# Reshaping a minibinder's interface with cold-shock protein CspA

The target, CspA: MTTGTVKWFNVQKGFGFIQPDDGGKDVFVHISAVERSGMQTLNEGQKISYEMETDRRSGKQSAGNLRAA

The starting 89-residue minibinder: GREEELERELNRLLDELEPLAQEFHRLNKQGTKEGQRKALVVAKKIQRVVAAMDRIIRRMKEIPSAEVLAIIDYAKDKVPKFLKKIANQ

Computed backbone of the complex, before any changes:
């Protein structure tokens, strides 16, 4: 389980970033992961629980399995 | 191979673009004249990186990642609108 704070999210462009609570690089989040988690958007400052997902081809990591923290 | 090299170069450019996009967003939220001046510098850098990414994407056989597509779409929408707004001041 990993927790962080939504830094910003643009619902119209379909992405944003989460700042991890334990520090480290901001984590990209796509709106598809938000929707798969049962949410419609994320709000700046929102506390969120998430898991790291890895794109198999590119190796890039992003947030998924989002839950209210 | 060649496709793997293109993917690596695209990822390098994405790593450059991500902080620029976040800085541009932050500066535009400030709503100040100083933020606007700094955002202009960042916007010019974003355009250069996006142009380089576009050239790579045209050569690739694979569809770019969701992150690449999302951030490029953001940049291609927000940056020209910003530049037009400044030009009209």
């Amino acid at each position: 389980m990993t927790t962080g704070t939504v830094k910003w999210f643009n619902v119209q462009k379909g992405f944003g970033f989460i700042q991890p609570d334990d520090g480290g690089k901001d984590v990209f989040v796509h709106i598809s992961a938000v929707e798969r988690s049962g949410m419609q958007t994320l709000n700046e400052g929102q506390k969120i629980s998430y898991e790291m997902e890895t794109d198999r081809r590119s190796g890039k990591q992003s947030a998924g399995n989002l839950r209210a923290a | 191979g060649r496709e793997e090299e293109l993917e690596r170069e695209l990822n390098r450019l994405l790593d450059e673009l991500e902080p620029l996009a976040q800085e541009f967003h932050r500066l535009n939220k400030q709503g100040t004249k100083e933020g606007q001046r700094k955002a202009l510098v960042v916007a010019k850098k974003i355009q250069r990186v996006v142009a380089a990414m576009d050239r790579i994407i045209r050569r690739m056989k694979e569809i770019p990642s969701a992150e690449v597509l999302a951030i490029i779409d953001y940049a291609k929408d927000k940056v020209p609108k910003f530049l037009k707004k400044i030009a009209n001041q």

The site is a sheet of CspA strands displaying Trp8, Phe15, Phe17, Phe28 and His30. Around these aromatic rings lie charged target residues, including Lys7, Lys13, Asp26, Glu44, Arg57 and Lys60. The binder meets this surface with helix 1, helix 3 and the loop preceding helix 3.

All structures and binding effects here are computed, and none has been checked by experiment. Each variant makes one swap in the incumbent, the best binder so far, and is judged against it.

## Variant 1

Asparagine in place of Gln22, in helix 1, is predicted to be strongly beneficial. Glutamine hydrogen-bonds to the target's Lys7, Trp8 and Asp26 and rests against Trp8 and Phe17. Asparagine keeps the Trp8 and Asp26 bonds and the Phe17 contact. Since it adds no partner, the shorter amide may simply fit better. This variant becomes the incumbent.

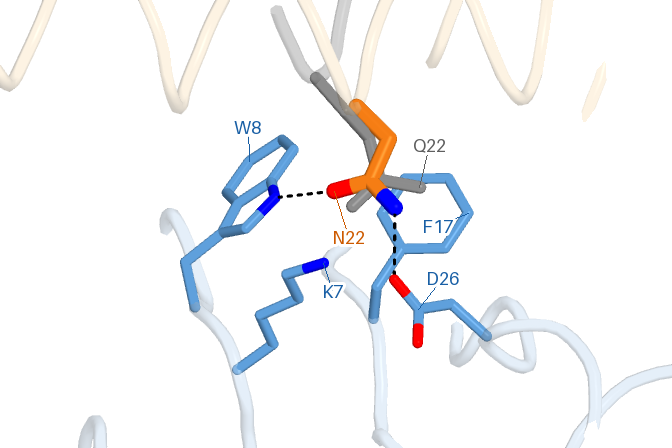
Asparagine (orange) in place of Gln22 (gray), with target Lys7, Trp8, Phe17 and Asp26 (blue). Only one of the repeated predictions is pictured each time, with dashes for its possible hydrogen bonds; only those that persist from model to model count as bonds in the text.

## Variant 2

Leucine in place of Ala70, in helix 3, is expected to hurt badly. It keeps alanine's contact with target Phe15 and reaches His30, but the binder's Ala66 and Ile71 lose target His30 and Phe28, respectively. The extra bulk may prop the helix away from the sheet.

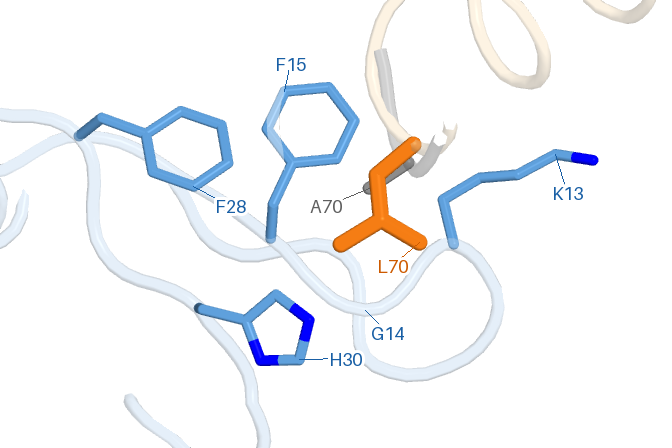
Leucine in place of Ala70, with target Phe15, Phe28 and His30.

## Variant 3

Isoleucine in place of Tyr74, in helix 3, is predicted to be severely damaging. Tyrosine lies against the target's Trp8, Lys13 and Phe15, whereas the variant cannot be placed reliably. A short, branched side chain probably cannot cover the surface that the ring spans.

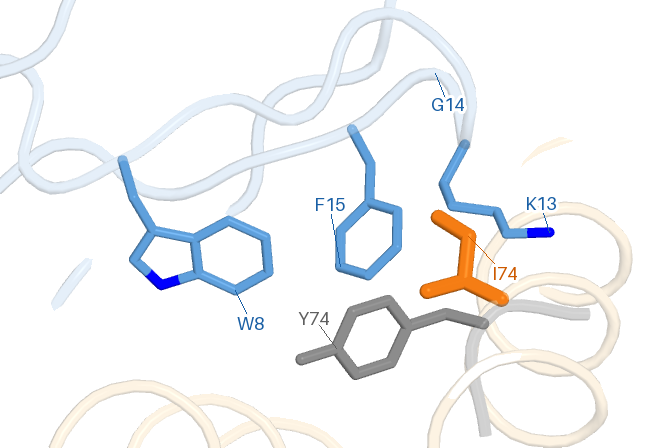
Isoleucine in place of Tyr74, overlaid on the incumbent's pose, with target Trp8, Lys13 and Phe15.

## Variant 4

In the loop, tyrosine in place of Ile63 is predicted to be deleterious. Its backbone still hydrogen-bonds to target Arg57, but helix 3 contacts change: target His30 trades binder Ala66 for Glu67, and binder Ala70 leaves target Phe15. The cost may therefore be indirect.

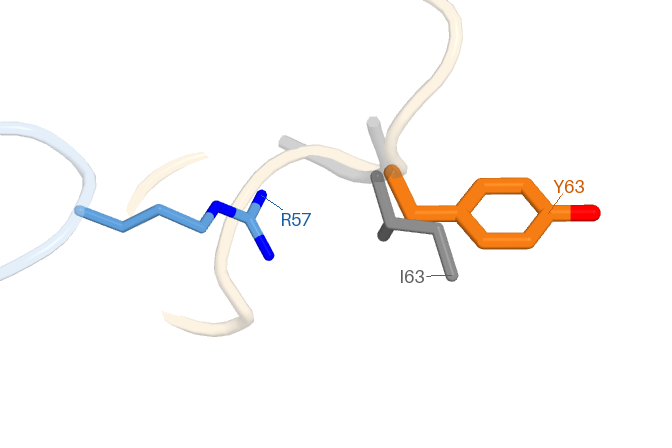
Tyrosine in place of Ile63, with target Arg57.

## Variant 5

Isoleucine in place of Glu18, in helix 1, is expected to hurt greatly. Glutamate touches the target's Phe17 and forms a salt bridge with its Lys60. Isoleucine differs in both shape and charge, and either may contribute, although its modelled complex is too uncertain to interpret.

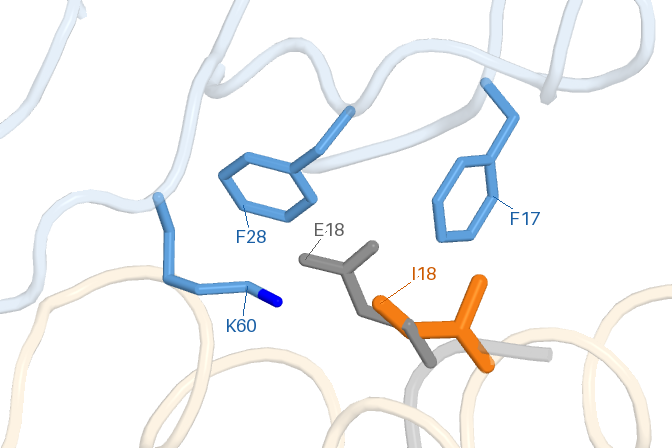
Isoleucine in place of Glu18, with target Phe17, Phe28 and Lys60.

## Variant 6

In helix 3, isoleucine in place of Asp77 is predicted to be very damaging. Aspartate forms a salt bridge with target Lys13, which isoleucine only grazes. Binder Ala66 and Ala70 also lose their contacts, while Glu67 moves from target Phe28 to His30. The charge pair may hold the whole helix in position.

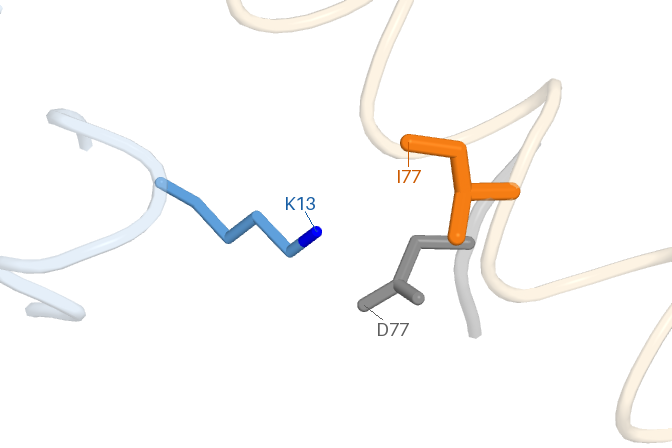
Isoleucine in place of Asp77, with target Lys13.

## Variant 7

Valine in place of His25, in helix 1, is expected to hurt. Both touch target Trp8, but with valine the binder's Ala66, Ala70 and Ile71 each lose an aromatic partner. Binder Glu67 gains target His30 while nearing the like-charged Asp55. Histidine's flat ring may seat the binder better.

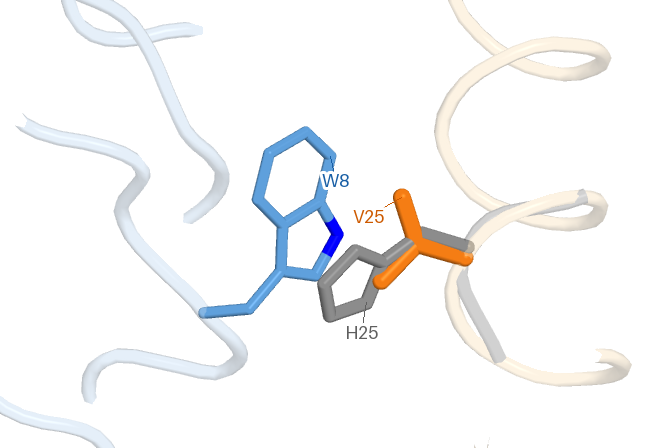
Valine in place of His25, with target Trp8.

## Variant 8

Aspartate in place of Glu18 is predicted to be highly deleterious. The charge survives, yet, as with isoleucine, no dependable binding arrangement emerges. Charge alone seems insufficient, and glutamate's extra methylene may supply the reach to target Phe17 and Lys60.

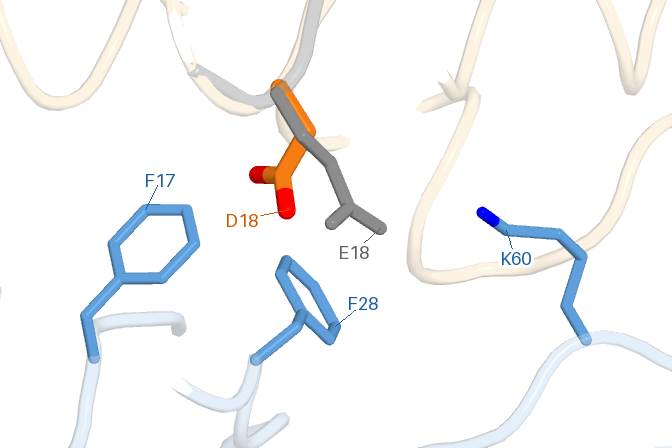
Aspartate in place of Glu18, overlaid on the incumbent's pose, with target Phe17, Phe28 and Lys60.

## Variant 9

Arginine in place of Lys29, in helix 1, is predicted to be neutral. Both form a salt bridge with target Glu44, suggesting that either long, positive side chain will serve. The incumbent keeps its lysine.

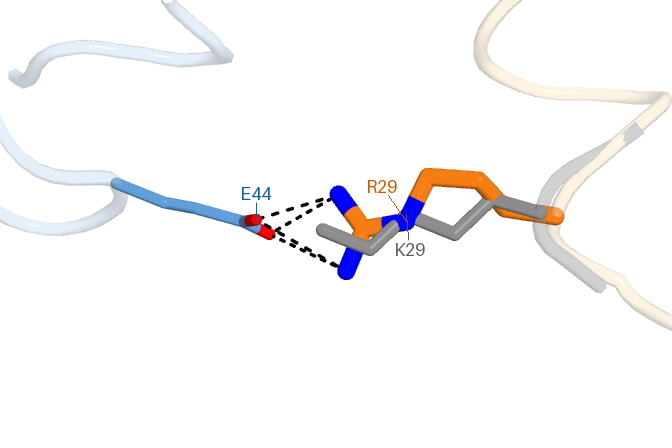
Arginine in place of Lys29, with target Glu44.

## Variant 10

Glutamine in place of Glu67, in helix 3, is expected to help. It lies against target Phe28 as glutamate does. Elsewhere, binder Asn11 gains target Lys60 and binder Ile71 leaves target Phe28. Because the shape hardly changes, removing a negative charge beside an aromatic ring is a plausible cause. The swap is carried forward.

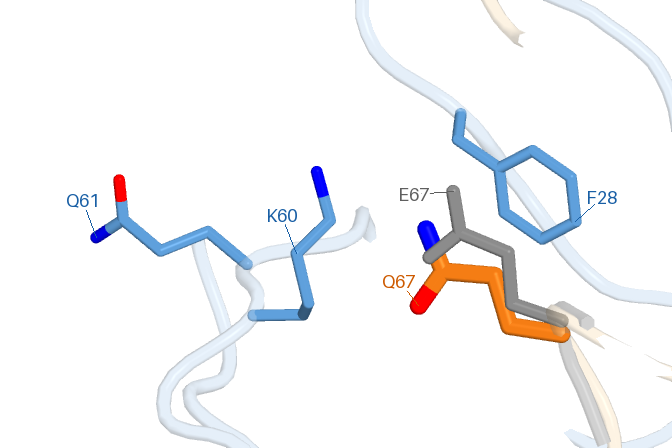
Glutamine in place of Glu67, with target Phe28, Lys60 and Gln61.

## Variant 11

At the same position, arginine in place of Gln67 is predicted to be advantageous. It retains target Phe28, reaches Lys60 and hydrogen-bonds to the backbone of Gln61. These gains apparently outweigh both the nearby positive charge of Lys60 and the loss of binder Asn11's hydrogen bond to the target Ser58 backbone. Arg67 joins Asn22 in the incumbent.

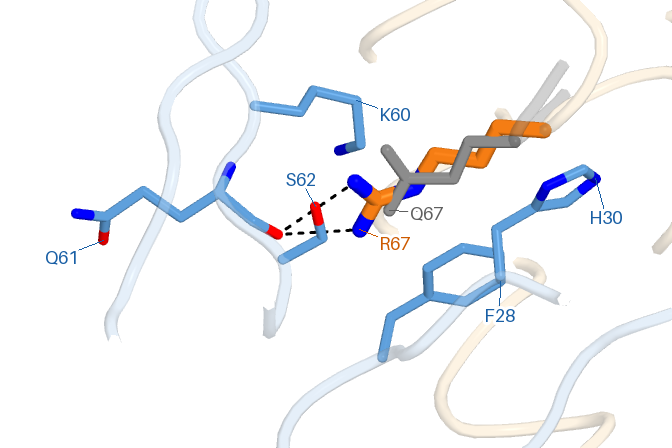
Arginine in place of Gln67, with target Phe28, Lys60 and Gln61.

## Variant 12

Glutamate in place of Ala70 is predicted to be strongly deleterious. It hydrogen-bonds to target His30 but gives up Phe15. Binder Glu18 and Asp73 also stop resting against target Phe17 and Lys13, respectively. With both leucine and glutamate faring poorly, this position seems to need a small side chain.

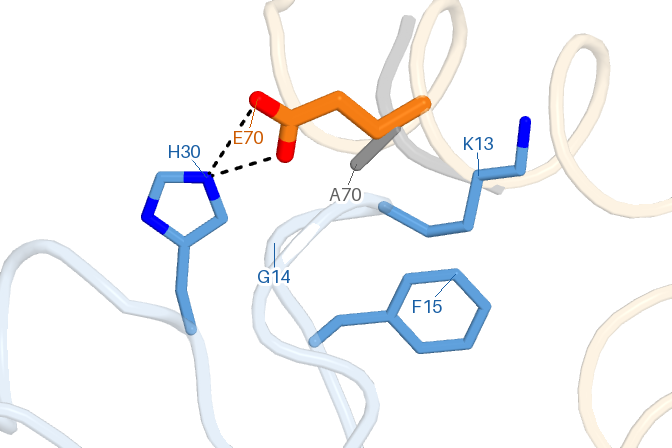
Glutamate in place of Ala70, with target Lys13, Phe15 and His30.

## Variant 13

Isoleucine in place of Ala66, in helix 3, is predicted to be tolerated, with no clear gain. Either residue touches target His30, and the other contacts hold. There appears to be more room here than at position 70. Alanine stays in the incumbent.

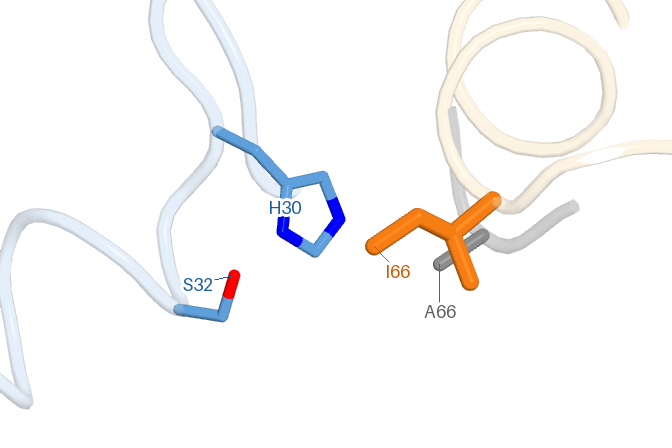
Isoleucine in place of Ala66, with target His30 and Ser32.

## Variant 14

Tryptophan in place of Glu18 is expected to hurt severely. In this incumbent, glutamate touches target Phe17 without its earlier salt bridge. Tryptophan keeps Phe17 and adds Phe28, but binder Leu14 loses target Lys60. The large ring may crowd the interface, despite gaining an aromatic partner.

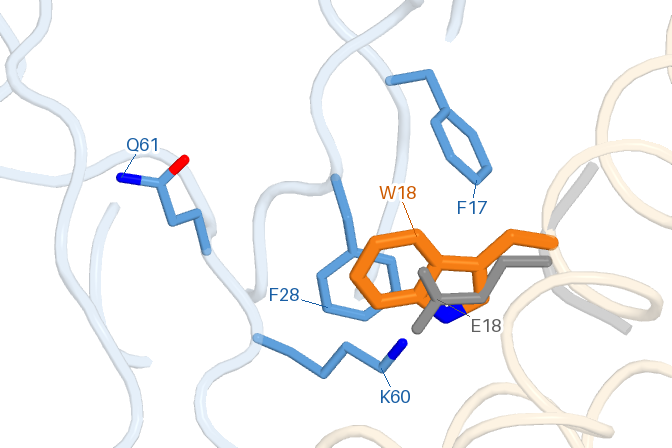
Tryptophan in place of Glu18, with target Phe17, Phe28 and Lys60.

## Variant 15

Glutamine in place of Asn22, a return to the starting residue, is predicted to be damaging. The hydrogen bonds to target Trp8 and Asp26 and the Phe17 contact persist, while the contact with Lys7 disappears. The shorter amide thus seems to fit better with Arg67 present too.

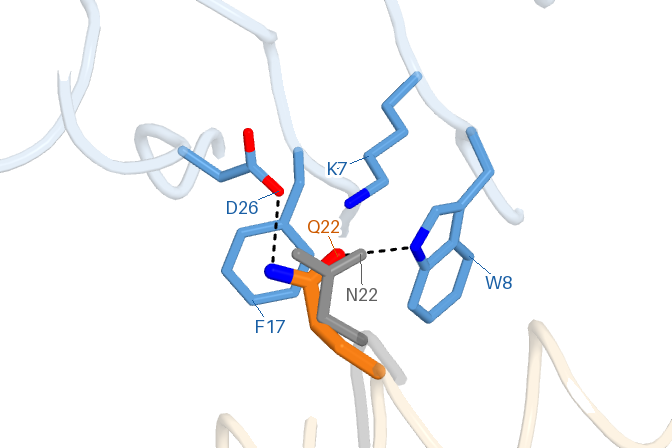
Glutamine in place of Asn22, with target Lys7, Trp8, Phe17 and Asp26.

## Variant 16

In helix 1, arginine in place of Asn11 is predicted to be deleterious. Asparagine touches target Ser58, whereas arginine hydrogen-bonds to its backbone. Binder Glu18 regains its salt bridge with target Lys60 but leaves Phe17, and binder Glu7 no longer lies against target Arg57. The new polar links may not repay the lost packing.

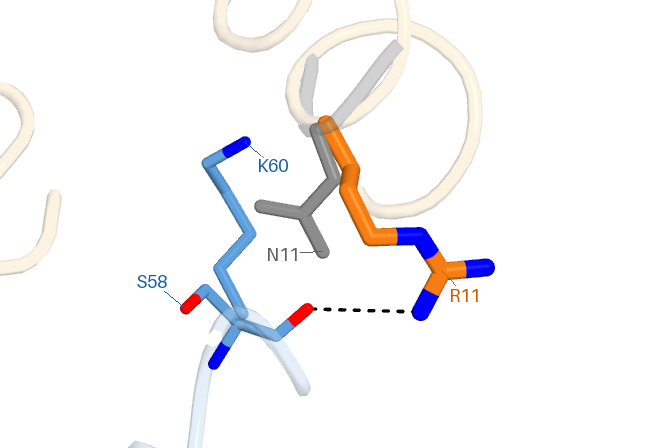
Arginine in place of Asn11, with target Ser58 and Lys60.

## Variant 17

Tyrosine in place of Asn22 is expected to hurt greatly. Its ring touches target Lys7 and Trp8, but the hydrogen bonds to Trp8 and Asp26 vanish, along with the Phe17 contact. This spot seems to want a compact amide, which can both donate and accept hydrogen bonds.

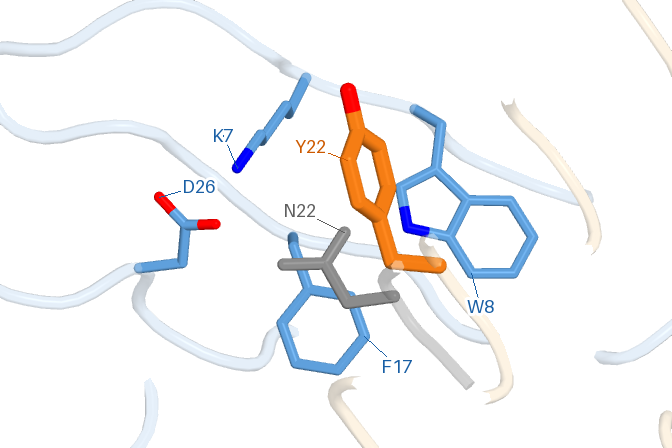
Tyrosine in place of Asn22, with target Lys7, Trp8, Phe17 and Asp26.

## Variant 18

Threonine in place of Ser65, in the loop, is predicted to be beneficial. Serine scarcely reaches target Arg57, while threonine settles against it. The added methyl group probably fills a small gap. This variant becomes the incumbent.

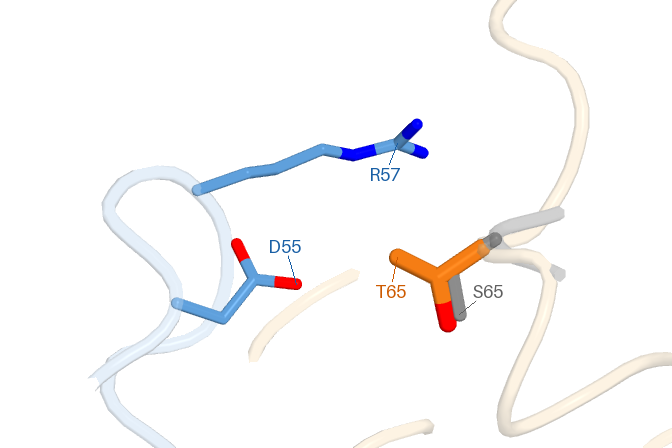
Threonine in place of Ser65, with target Asp55 and Arg57.

## Variant 19

Glutamine in place of Asn11 is predicted to be highly damaging. Asparagine now rests against target Lys60, whereas glutamine finds no consistent partner. As with arginine, extra length may be unwelcome, though this one lost contact hardly explains so large an effect.

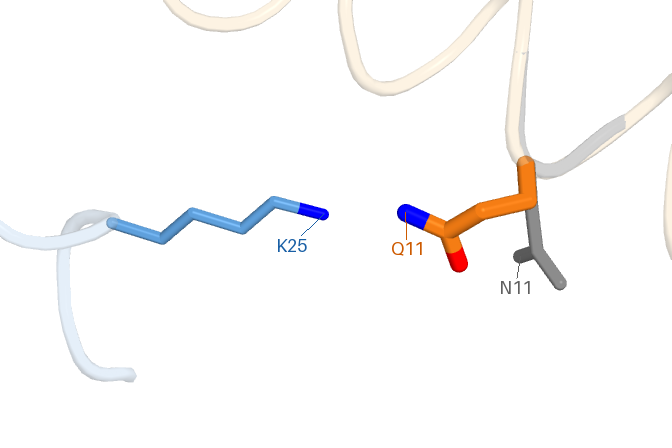
Glutamine in place of Asn11, with the incumbent overlaid on the variant's pose and target Lys25 shown.

## What CspA wants from a binder

The best design overall: GREEELERELNRLLDELEPLANEFHRLNKQGTKEGQRKALVVAKKIQRVVAAMDRIIRRMKEIPTARVLAIIDYAKDKVPKFLKKIANQ

It carries asparagine in place of Gln22, threonine in place of Ser65 and arginine in place of Glu67. Together these swaps are predicted to be strongly beneficial relative to the starting binder, and the interface is modelled with confidence.

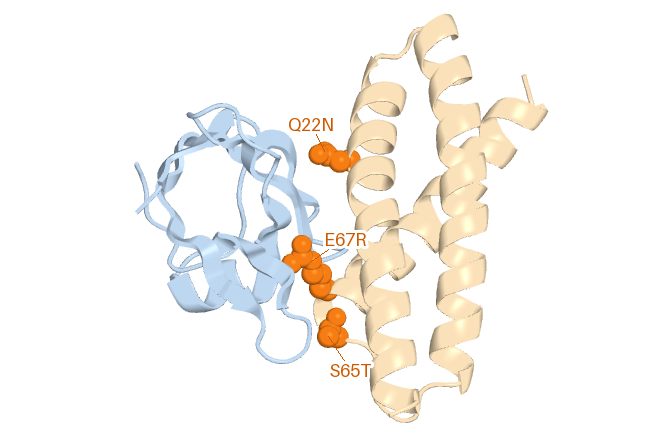
The final complex, with CspA in pale blue, the binder in pale orange, and binder Asn22, Thr65 and Arg67 as orange spheres.

Over the target's aromatic sheet, the predictions favor closely matched side-chain sizes. In binder helix 1, that means a short amide at position 22 to bond with target Trp8 and Asp26, histidine at 25 against Trp8, and glutamate at 18 beside Phe17. In helix 3, it means a small alanine at 70 over target Phe15, a tyrosine ring at 74 spanning Trp8, Lys13 and Phe15, and arginine at 67 lying against Phe28 and reaching the Gln61 backbone.

Around the rim, they favor an acid at binder position 77 for target Lys13, lysine or arginine at 29 for target Glu44, and threonine at 65 against target Arg57. The binder's Asn11 and Ile63 are best kept, while position 66 accepts alanine or isoleucine.

The predictions argue against enlarging binder positions 11, 22 or 70, replacing Glu18, or trading His25, Tyr74 or Asp77 for a branched aliphatic residue. A new contact is not enough to recommend a swap, since several variants gain one, lose others elsewhere and are expected to bind less well.